The surface covered by this binder ran from a helix, across the edge of some neighbouring strands, to an exposed loop carrying acidic side chains. It belonged to a DUF6894 domain-containing protein from Belnapia, and the sequence used may be just one domain.

The target: MPRFFLHVRTDEDLISDPEGSELPDLISAQNEALVGLRQLVADSIRGSRIPVVQQIEIADEVGQILATVRFQDALQSLEADYRR

The starting binder, a nanobody: QVQLQESGGGLVMTGGSLRLSCAVSGRLSSRSALAWFRQAPGKEREFVSGMNLRYAIPYSADSVKDRFTISRDKTKNTVYLQMNSLKPEDTAVYYCAAARVGLFDIIYLPEDVDYWGQGTQVTVSS

A model of the two together, with the target as the first chain:
Amino acid sequence: MPRFFLHVRTDEDLISDPEGSELPDLISAQNEALVGLRQLVADSIRGSRIPVVQQIEIADEVGQILATVRFQDALQSLEADYRR
Amino acid sequence: QVQLQESGGGLVMTGGSLRLSCAVSGRLSSRSALAWFRQAPGKEREFVSGMNLRYAIPYSADSVKDRFTISRDKTKNTVYLQMNSLKPEDTAVYYCAAARVGLFDIIYLPEDVDYWGQGTQVTVSS
Repeated sequence: MPRFFLHVRTDEDLISDPEGSELPDLISAQNEALVGLRQLVADSIRGSRIPVVQQIEIADEVGQILATVRFQDALQSLEADYRR
Repeated sequence: QVQLQESGGGLVMTGGSLRLSCAVSGRLSSRSALAWFRQAPGKEREFVSGMNLRYAIPYSADSVKDRFTISRDKTKNTVYLQMNSLKPEDTAVYYCAAARVGLFDIIYLPEDVDYWGQGTQVTVSS
């Protein structure tokens, strides 16, 4: 299985994923990032905190950025679920 | 399973410093977080500082973020809380806490905690 690195972009820096995840494809990696961001959003609301995470930058083993999953994507995904 | 052991508590004068340690025995996945909570007499446990274990992203309560710093030693499977400029209102039992969290998340609330340590007393005298 390919290994994807889900790096965390904040206001100040890019925090590298030290482990990576073995996932079947890029769509699976994007979904992992989206699920993680949705959970961060939900827990930050419950904790009355504003998260500093702006987006997840998904890279391959050589460091090439393959996709970006933004905080806004997680918010829009949550809004869509509530409207259903 | 997972056991958490705090150390480093004690008696200190106002303005002093202490460093708390939380040693983790057992297995915590990279999808876990560690946090420090505290409980003063007659009050509920409150969040102090936390860290996502995979990314080492720290977060601290506003009341302590200029004075307390959370850090991790990966090789010893240990998390620290450096407490500077201590005040009498910091007097409490400090608990290490662990939970499974989302990839980028930490522990904000006591009800989300999976494992608690026994606690270590910090007393700040005038």

Residues are numbered sequentially along each chain, without an antibody numbering scheme. The nanobody's CDR1 and CDR2 mostly met the target's loops, while CDR3 lay along the helix. All structures and binding changes here were computed, with nothing measured in a lab. Each mutant was built on the current lead and compared with it.

The first mutant was Y59M+G102N+D112R. Binder Tyr59 had rested on target Arg49, Gly102 had grazed Gln39, and Asp112 had formed a salt bridge with Arg46. The predicted consequence for complex formation was a large loss. Asn102 reached target Val35, but Met59 found no steady partner and Arg112 only brushed Gln39. Reversing a charge beside the target's Arg46 plausibly contributed.

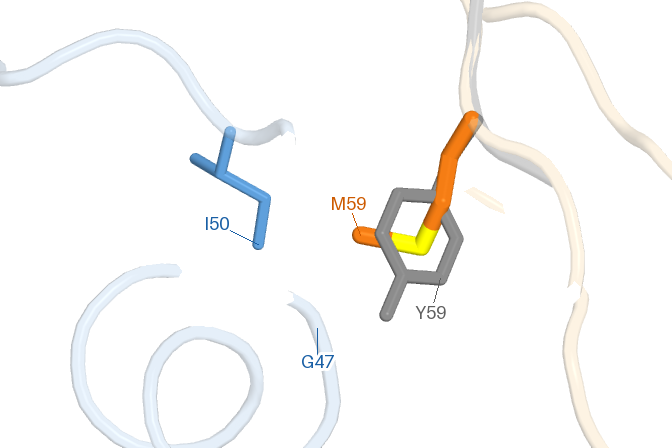
Y59M near target Gly47 and Ile50, with the old binder overlaid on the new pose (old side chain gray, new orange, target residues blue). Each close-up shows one of several predicted models, with close polar atoms joined by dashes; some don't hold up in repeat predictions, and the text doesn't count them.

Next came L103I+F104Y+L109S. Binder Leu103 had touched target Glu32, Leu109 had touched Arg46, and Phe104 had nestled among Val8, Ala33, Gly36, Leu37 and Ile56. All told, this variant was predicted to bind far more weakly. The pose shifted, with Ile103 still on target Glu32 and Ser109 disengaged. Tyr104 traded target Ala33 and Leu37 for Leu40, and its hydroxyl may have suited that greasy pocket poorly.

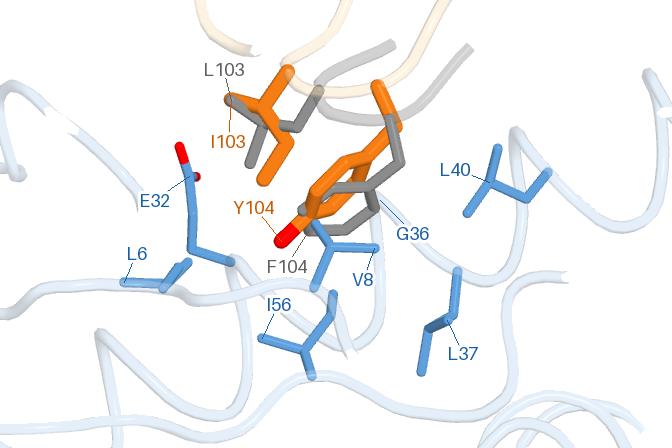
F104Y and L103I beside target Val8, Glu32, Gly36, Leu40 and Ile56.

In S30Y+R54V+Y59T, binder Ser30 had hydrogen-bonded to target Glu19, and Tyr59 had touched Arg49. Arg54 had paired with target Asp17 and hydrogen-bonded to Ser21 and the Gly20 backbone. I'd call this a heavy predicted loser. The binder docked differently, with Tyr30 against the target's acidic loop, Thr59 free and Val54 barely engaged. Valine cannot reproduce arginine's polar network, a likely cost.

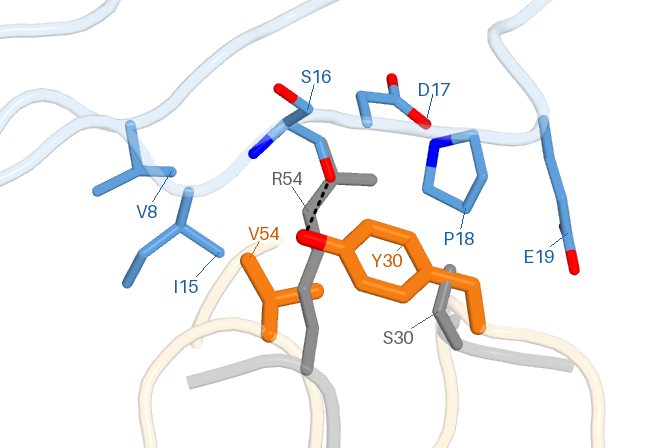
S30Y and R54V near target Asp17, Pro18 and Glu19, with the old binder overlaid on the new pose.

R54K+D105E+Y108F changed the same arginine, along with binder Asp105, which had touched target Leu40 and Asp43, and Tyr108, which had covered Asp43, Ser44, Gly47 and Arg49. The binder ended up much worse in the model. Lys54 kept the salt bridge but missed target Ser21, Glu105 touched Gln39, and Phe108 touched only Ser48. Conservative swaps apparently added up, and binder Phe104 lost contacts too.

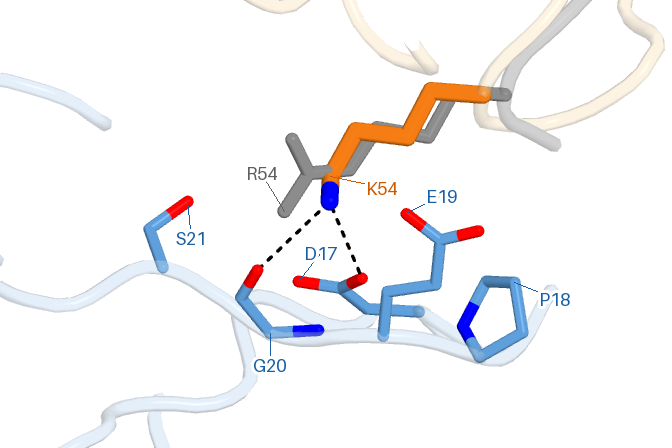
R54K beside target Asp17, Gly20 and Ser21.

Y59L+D105N+L109W replaced binder Tyr59 on target Arg49, Leu109 on Arg46, and Asp105, which had sat near the like-charged Asp43. The computed outcome was a more stable complex, and this became the current lead. Asn105 hydrogen-bonded to target Asp43 and the Gln39 backbone, Trp109 lay on Arg46 and bonded to Ser48, and Leu59 touched Arg49 and Ile50. Turning repulsion into a hydrogen bond probably helped, though no mutation was tested alone.

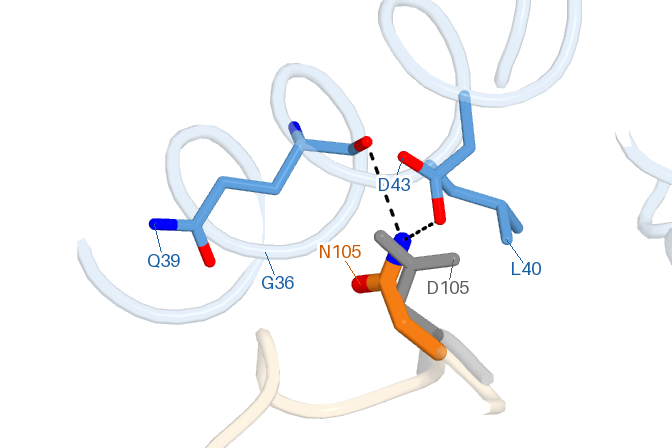
D105N among target Gly36, Gln39, Leu40 and Asp43.

R31K+G102N+D112E altered two binder salt bridges, Arg31 to target Glu32 and Asp112 to Arg46, plus the glycine grazing Gln39. By the prediction, the binder may well hold the target more avidly, so these mutations were carried forward too. Both bridges vanished, and Glu112 sat near target Asp43. However, Asn102 touched target Val35, Leu103 reached Leu6 and Ile56, and Phe104 added Val53. Better hydrophobic packing may have outweighed the losses. G102N had also appeared in the first mutant, so it was no guarantee.

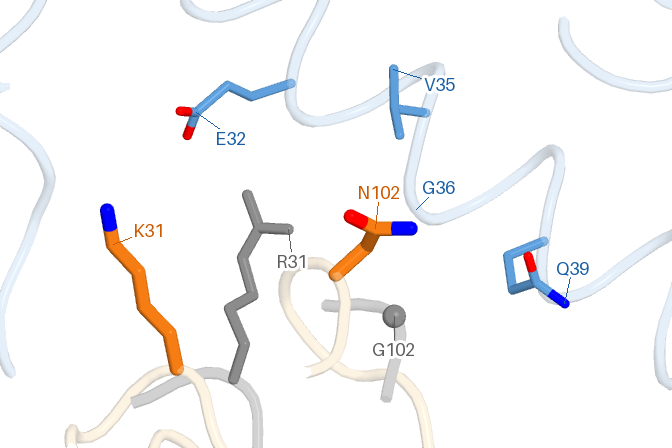
G102N and R31K near target Glu32, Val35, Gly36 and Gln39.

L103D+F104G+N105S changed the middle of CDR3. In the current lead, Leu103 touched target Leu6 and Ile56, while Phe104 contacted Val8, Gly36, Leu37, Leu40, Val53 and Ile56. Asn105 now bonded to the target's Gly36 backbone and touched Gln39. The modelled effect on complex formation was a steep loss. No reliable pose emerged, perhaps because glycine emptied the pocket while aspartate put a charge beside it.

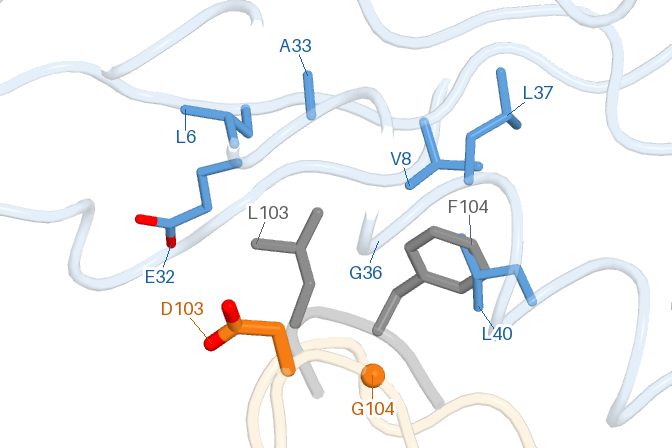
F104G and L103D with target Leu6, Val8, Gly36, Leu37 and Leu40.

I57V+F104M+N105S replaced binder Ile57, which had leaned on target Ile15, along with the pocket phenylalanine and the helix-bound asparagine. Overall, predicted binding was much weaker. Val57 lost contact, Met104 touched only target Val8 and Ile15, and Ser105 barely reached the helix. Greasiness alone seemed insufficient without the ring's shape.

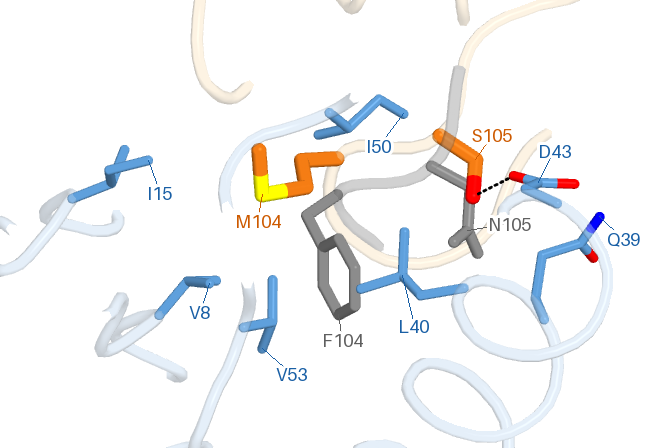
F104M and N105S near target Val8, Ile15, Gln39 and Asp43.

R54K+L103I+F104L changed binder Arg54, then bound to target Asp17 and Ser21, and both pocket residues. I'd count it a loser by a wide computed margin. Lys54 kept only target Asp17, Ile103 moved out to Glu32, and Leu104 missed Leu40 and Val53. The pocket looked underfilled, and a new salt bridge from Lys31 to target Glu32 evidently did not compensate.

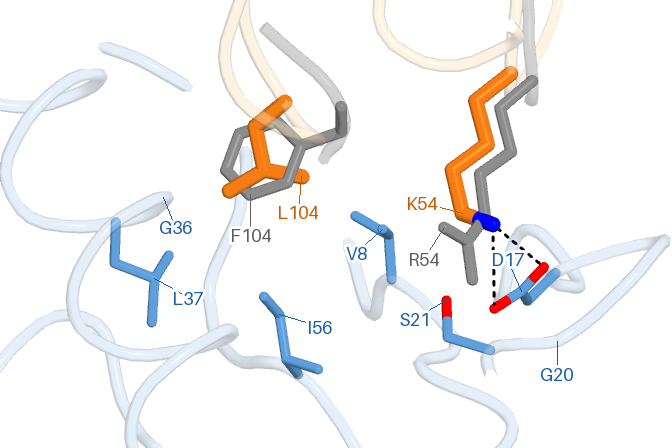
F104L and R54K with target Val8, Asp17, Ser21, Leu37 and Ile56.

Y55P+L103F+N105R involved binder Tyr55, which had hydrogen-bonded to the target's Leu6 backbone and lain against Val8, Ile15, Ser16 and Asp17. Leu103 and Asn105 had held the pocket and helix. Predicted binding came out far worse. The model offered no trustworthy pose, leaving the cause uncertain, although proline supplies neither tyrosine's reach nor its hydroxyl.

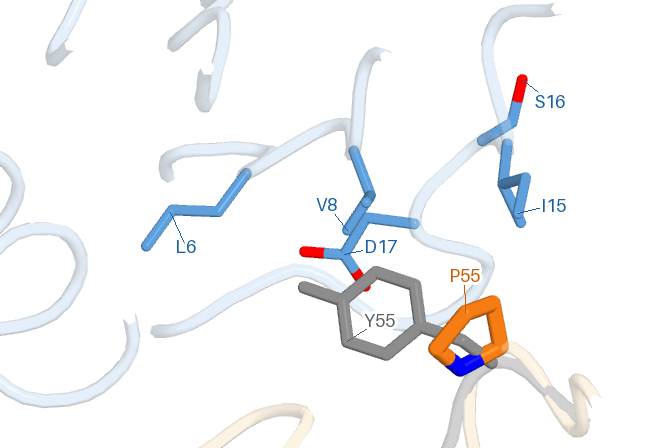
Y55P near target Leu6, Val8 and Asp17, with the variant overlaid on the earlier design's pose.

Y55W+N102P+F104A replaced that tyrosine, binder Asn102 on target Val35, and the pocket-filling Phe104. The result was a sharply destabilized complex in the model. Again there was no dependable pose. Alanine would leave most of the pocket vacant, and proline might have constrained CDR3.

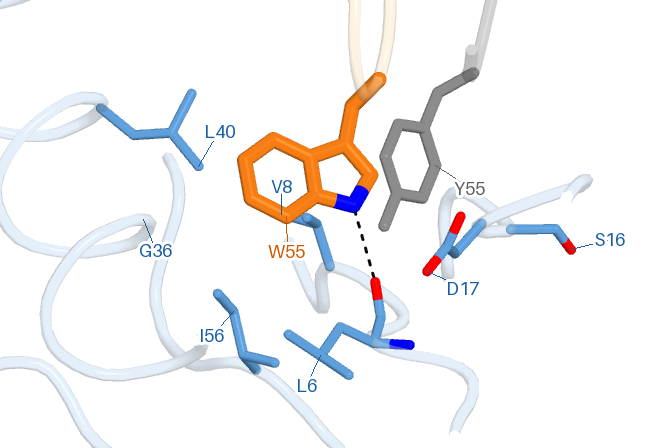
Y55W with target Leu6, Val8, Ser16 and Asp17.

In S30Y+Y55F+I106G, binder Ser30 had bonded to target Glu19, Tyr55 had bonded to Leu6, and Ile106 had skimmed Asp43. The prediction suggested much less avid binding. Tyr30 merely rested on target Glu19, and Gly106 had no steady contact. Phe55 kept its packing but lost the backbone hydrogen bond, hinting that the hydroxyl mattered.

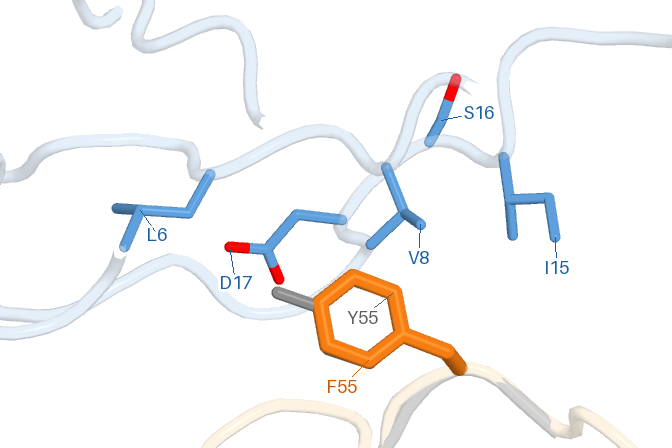
Y55F against target Leu6, Val8, Ile15, Ser16 and Asp17.

I106T+Y108D+W109D changed the lightly engaged Ile106 and two binder aromatics. Tyr108 had touched target Asp43 and Arg49, while Trp109 had bonded to Asp43 and covered Arg46 and Gly47. Complex formation suffered a major predicted loss. Thr106 and Asp109 made no steady contacts, and Asp108 approached target Asp43. Despite the nearby arginines, this patch seemed to prefer broad rings over short acids.

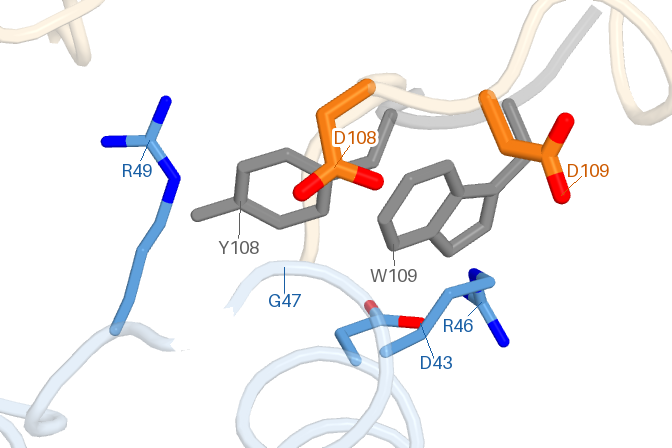
W109D and Y108D near target Asp43, Arg46, Gly47 and Arg49.

F104Y+N105Y+I106Y put tyrosines where the binder had filled the pocket, bonded to target Gly36 and skimmed Asp43. On balance, the variant was expected to bind far more weakly. Tyr105 gained a hydrogen bond to target Asp43 and Tyr106 brushed Ile50, but Tyr104 retained only Val8. The new surface contacts apparently could not replace pocket packing.

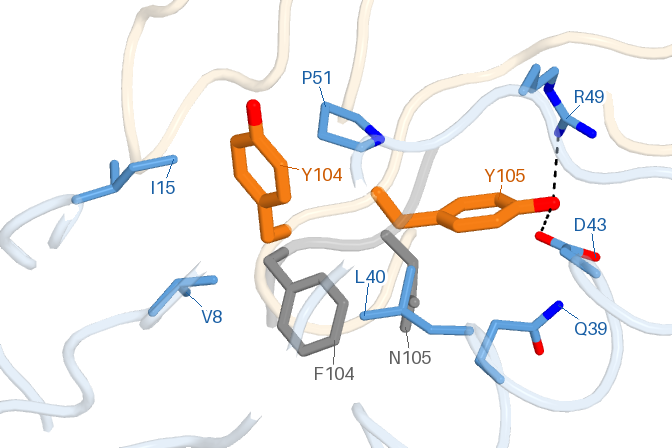
F104Y and N105Y with target Val8, Gln39, Leu40 and Asp43.

Y55L+L103G+W109N replaced binder residues that had held target Leu6 and Val8, Leu6 and Ile56, and Asp43 and Arg46, respectively. I'd rate it a severe predicted loser. No convincing pose was found, and shrinking three separate contact points probably left too little to position the binder.

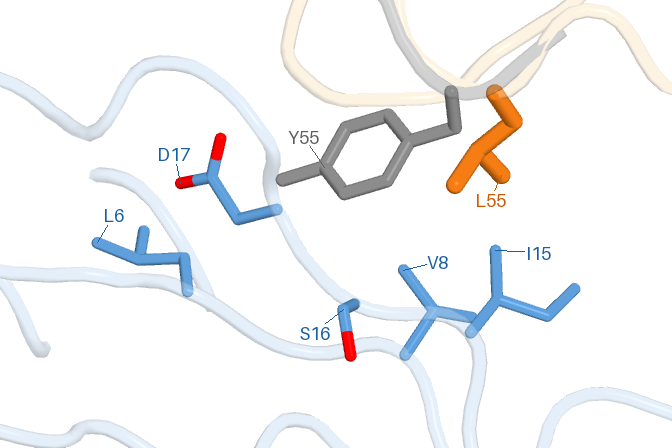
Y55L near target Leu6, Val8 and Ile15, with the variant overlaid on the earlier design's pose.

N102T+L103W+N105Y changed the binder's contacts with target Val35, the Leu6 and Ile56 pair, and Gly36. Modelled binding ended up much worse. Trp103 touched more of the target, adding Glu32, Ala33 and Gly36, but the pose shifted and Thr102 and Tyr105 largely let go. The extra bulk may have displaced CDR3, since Trp109 and Glu111 also lost their bonds to target Asp43 and Arg46.

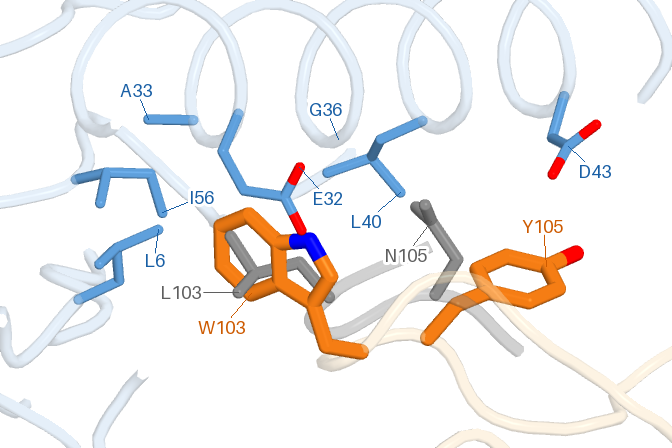
L103W and N105Y among target Leu6, Glu32, Gly36, Asp43 and Ile56.

Y55F+I106E+W109D revisited binder Tyr55, bonded to target Leu6, and Ile106 and Trp109, both beside Asp43. The computed outcome was a far less stable complex. Phe55 again lacked the hydrogen bond, Glu106 barely touched target Asp43, and Asp109 disengaged. Added negative charge likely compounded the loss of the tryptophan.

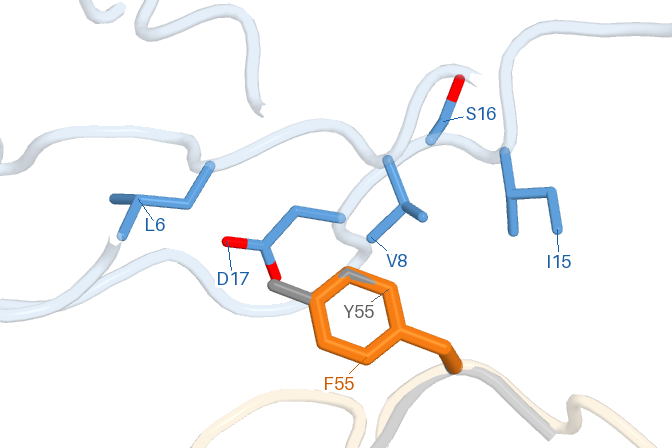
Y55F beside target Leu6, Val8, Ile15 and Asp17.

Y55W+I57L+W109I changed binder Tyr55 on the target's strand and loop, Ile57 on Ile15, and Trp109 on Arg46. Here the binder was predicted to bind less avidly, though the drop was milder than in the other losses. Trp55 kept a hydrogen bond to the target's Leu6 backbone and Leu57 reached Val8 and Arg49, which may have softened the blow. But the pose shifted, Ile109 disengaged, and Leu103 lost its pocket contacts.

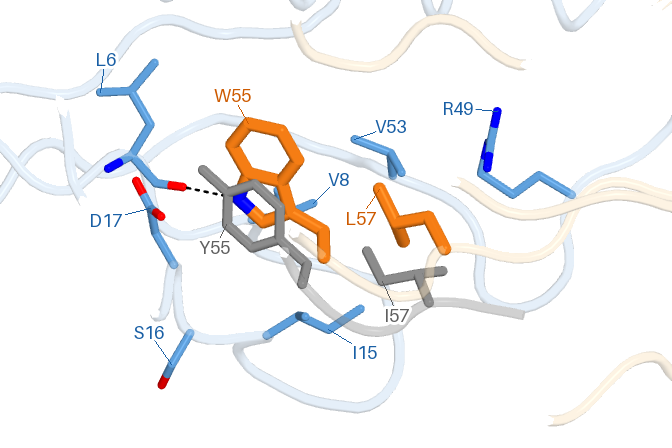
Y55W and I57L with target Leu6, Val8, Ile15, Asp17 and Arg49.

The best design overall, with a confidently predicted interface, therefore combined Y59L+D105N+L109W with R31K+G102N+D112E.

Its sequence: QVQLQESGGGLVMTGGSLRLSCAVSGRLSSKSALAWFRQAPGKEREFVSGMNLRYAIPLSADSVKDRFTISRDKTKNTVYLQMNSLKPEDTAVYYCAAARVNLFNIIYWPEEVDYWGQGTQVTVSS

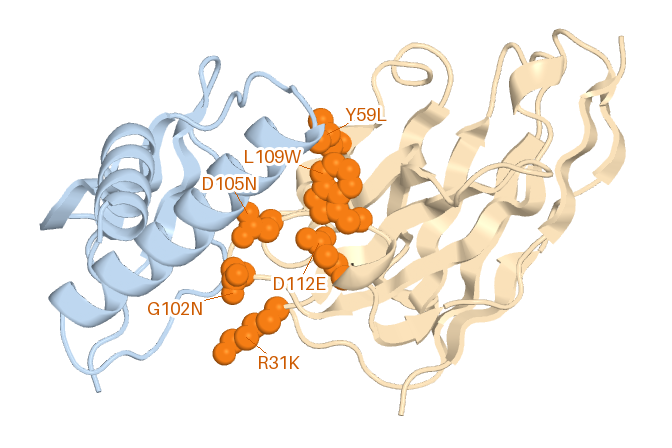
The whole final complex, with the target pale blue, the binder pale orange and the side chains changed from the start as orange spheres.

Because mutations always came in threes, the preferences at individual positions remain inferences. The predictions favored binder Phe104 and Leu103 in the hydrophobic pocket around target Leu6, Val8, Leu37 and Ile56. They favored Tyr55 for both packing and its bond to the target's Leu6 backbone, Ile57 against Ile15, and Arg54 and Ser30 for polar contacts with the acidic loop.

Along the helix, they favored a neutral hydrogen-bonding Asn105, with the broad rings of Tyr108 and Trp109 over target Asp43, Arg46 and Arg49, and Glu111 paired with Arg46. Salt bridges at binder positions 31 and 112 appeared dispensable. They argued against resizing or adding polarity to the pocket residues, removing the hydrogen-bond donor at 55, and placing acids at 105, 106, 108 or 109, close to the target's Asp43.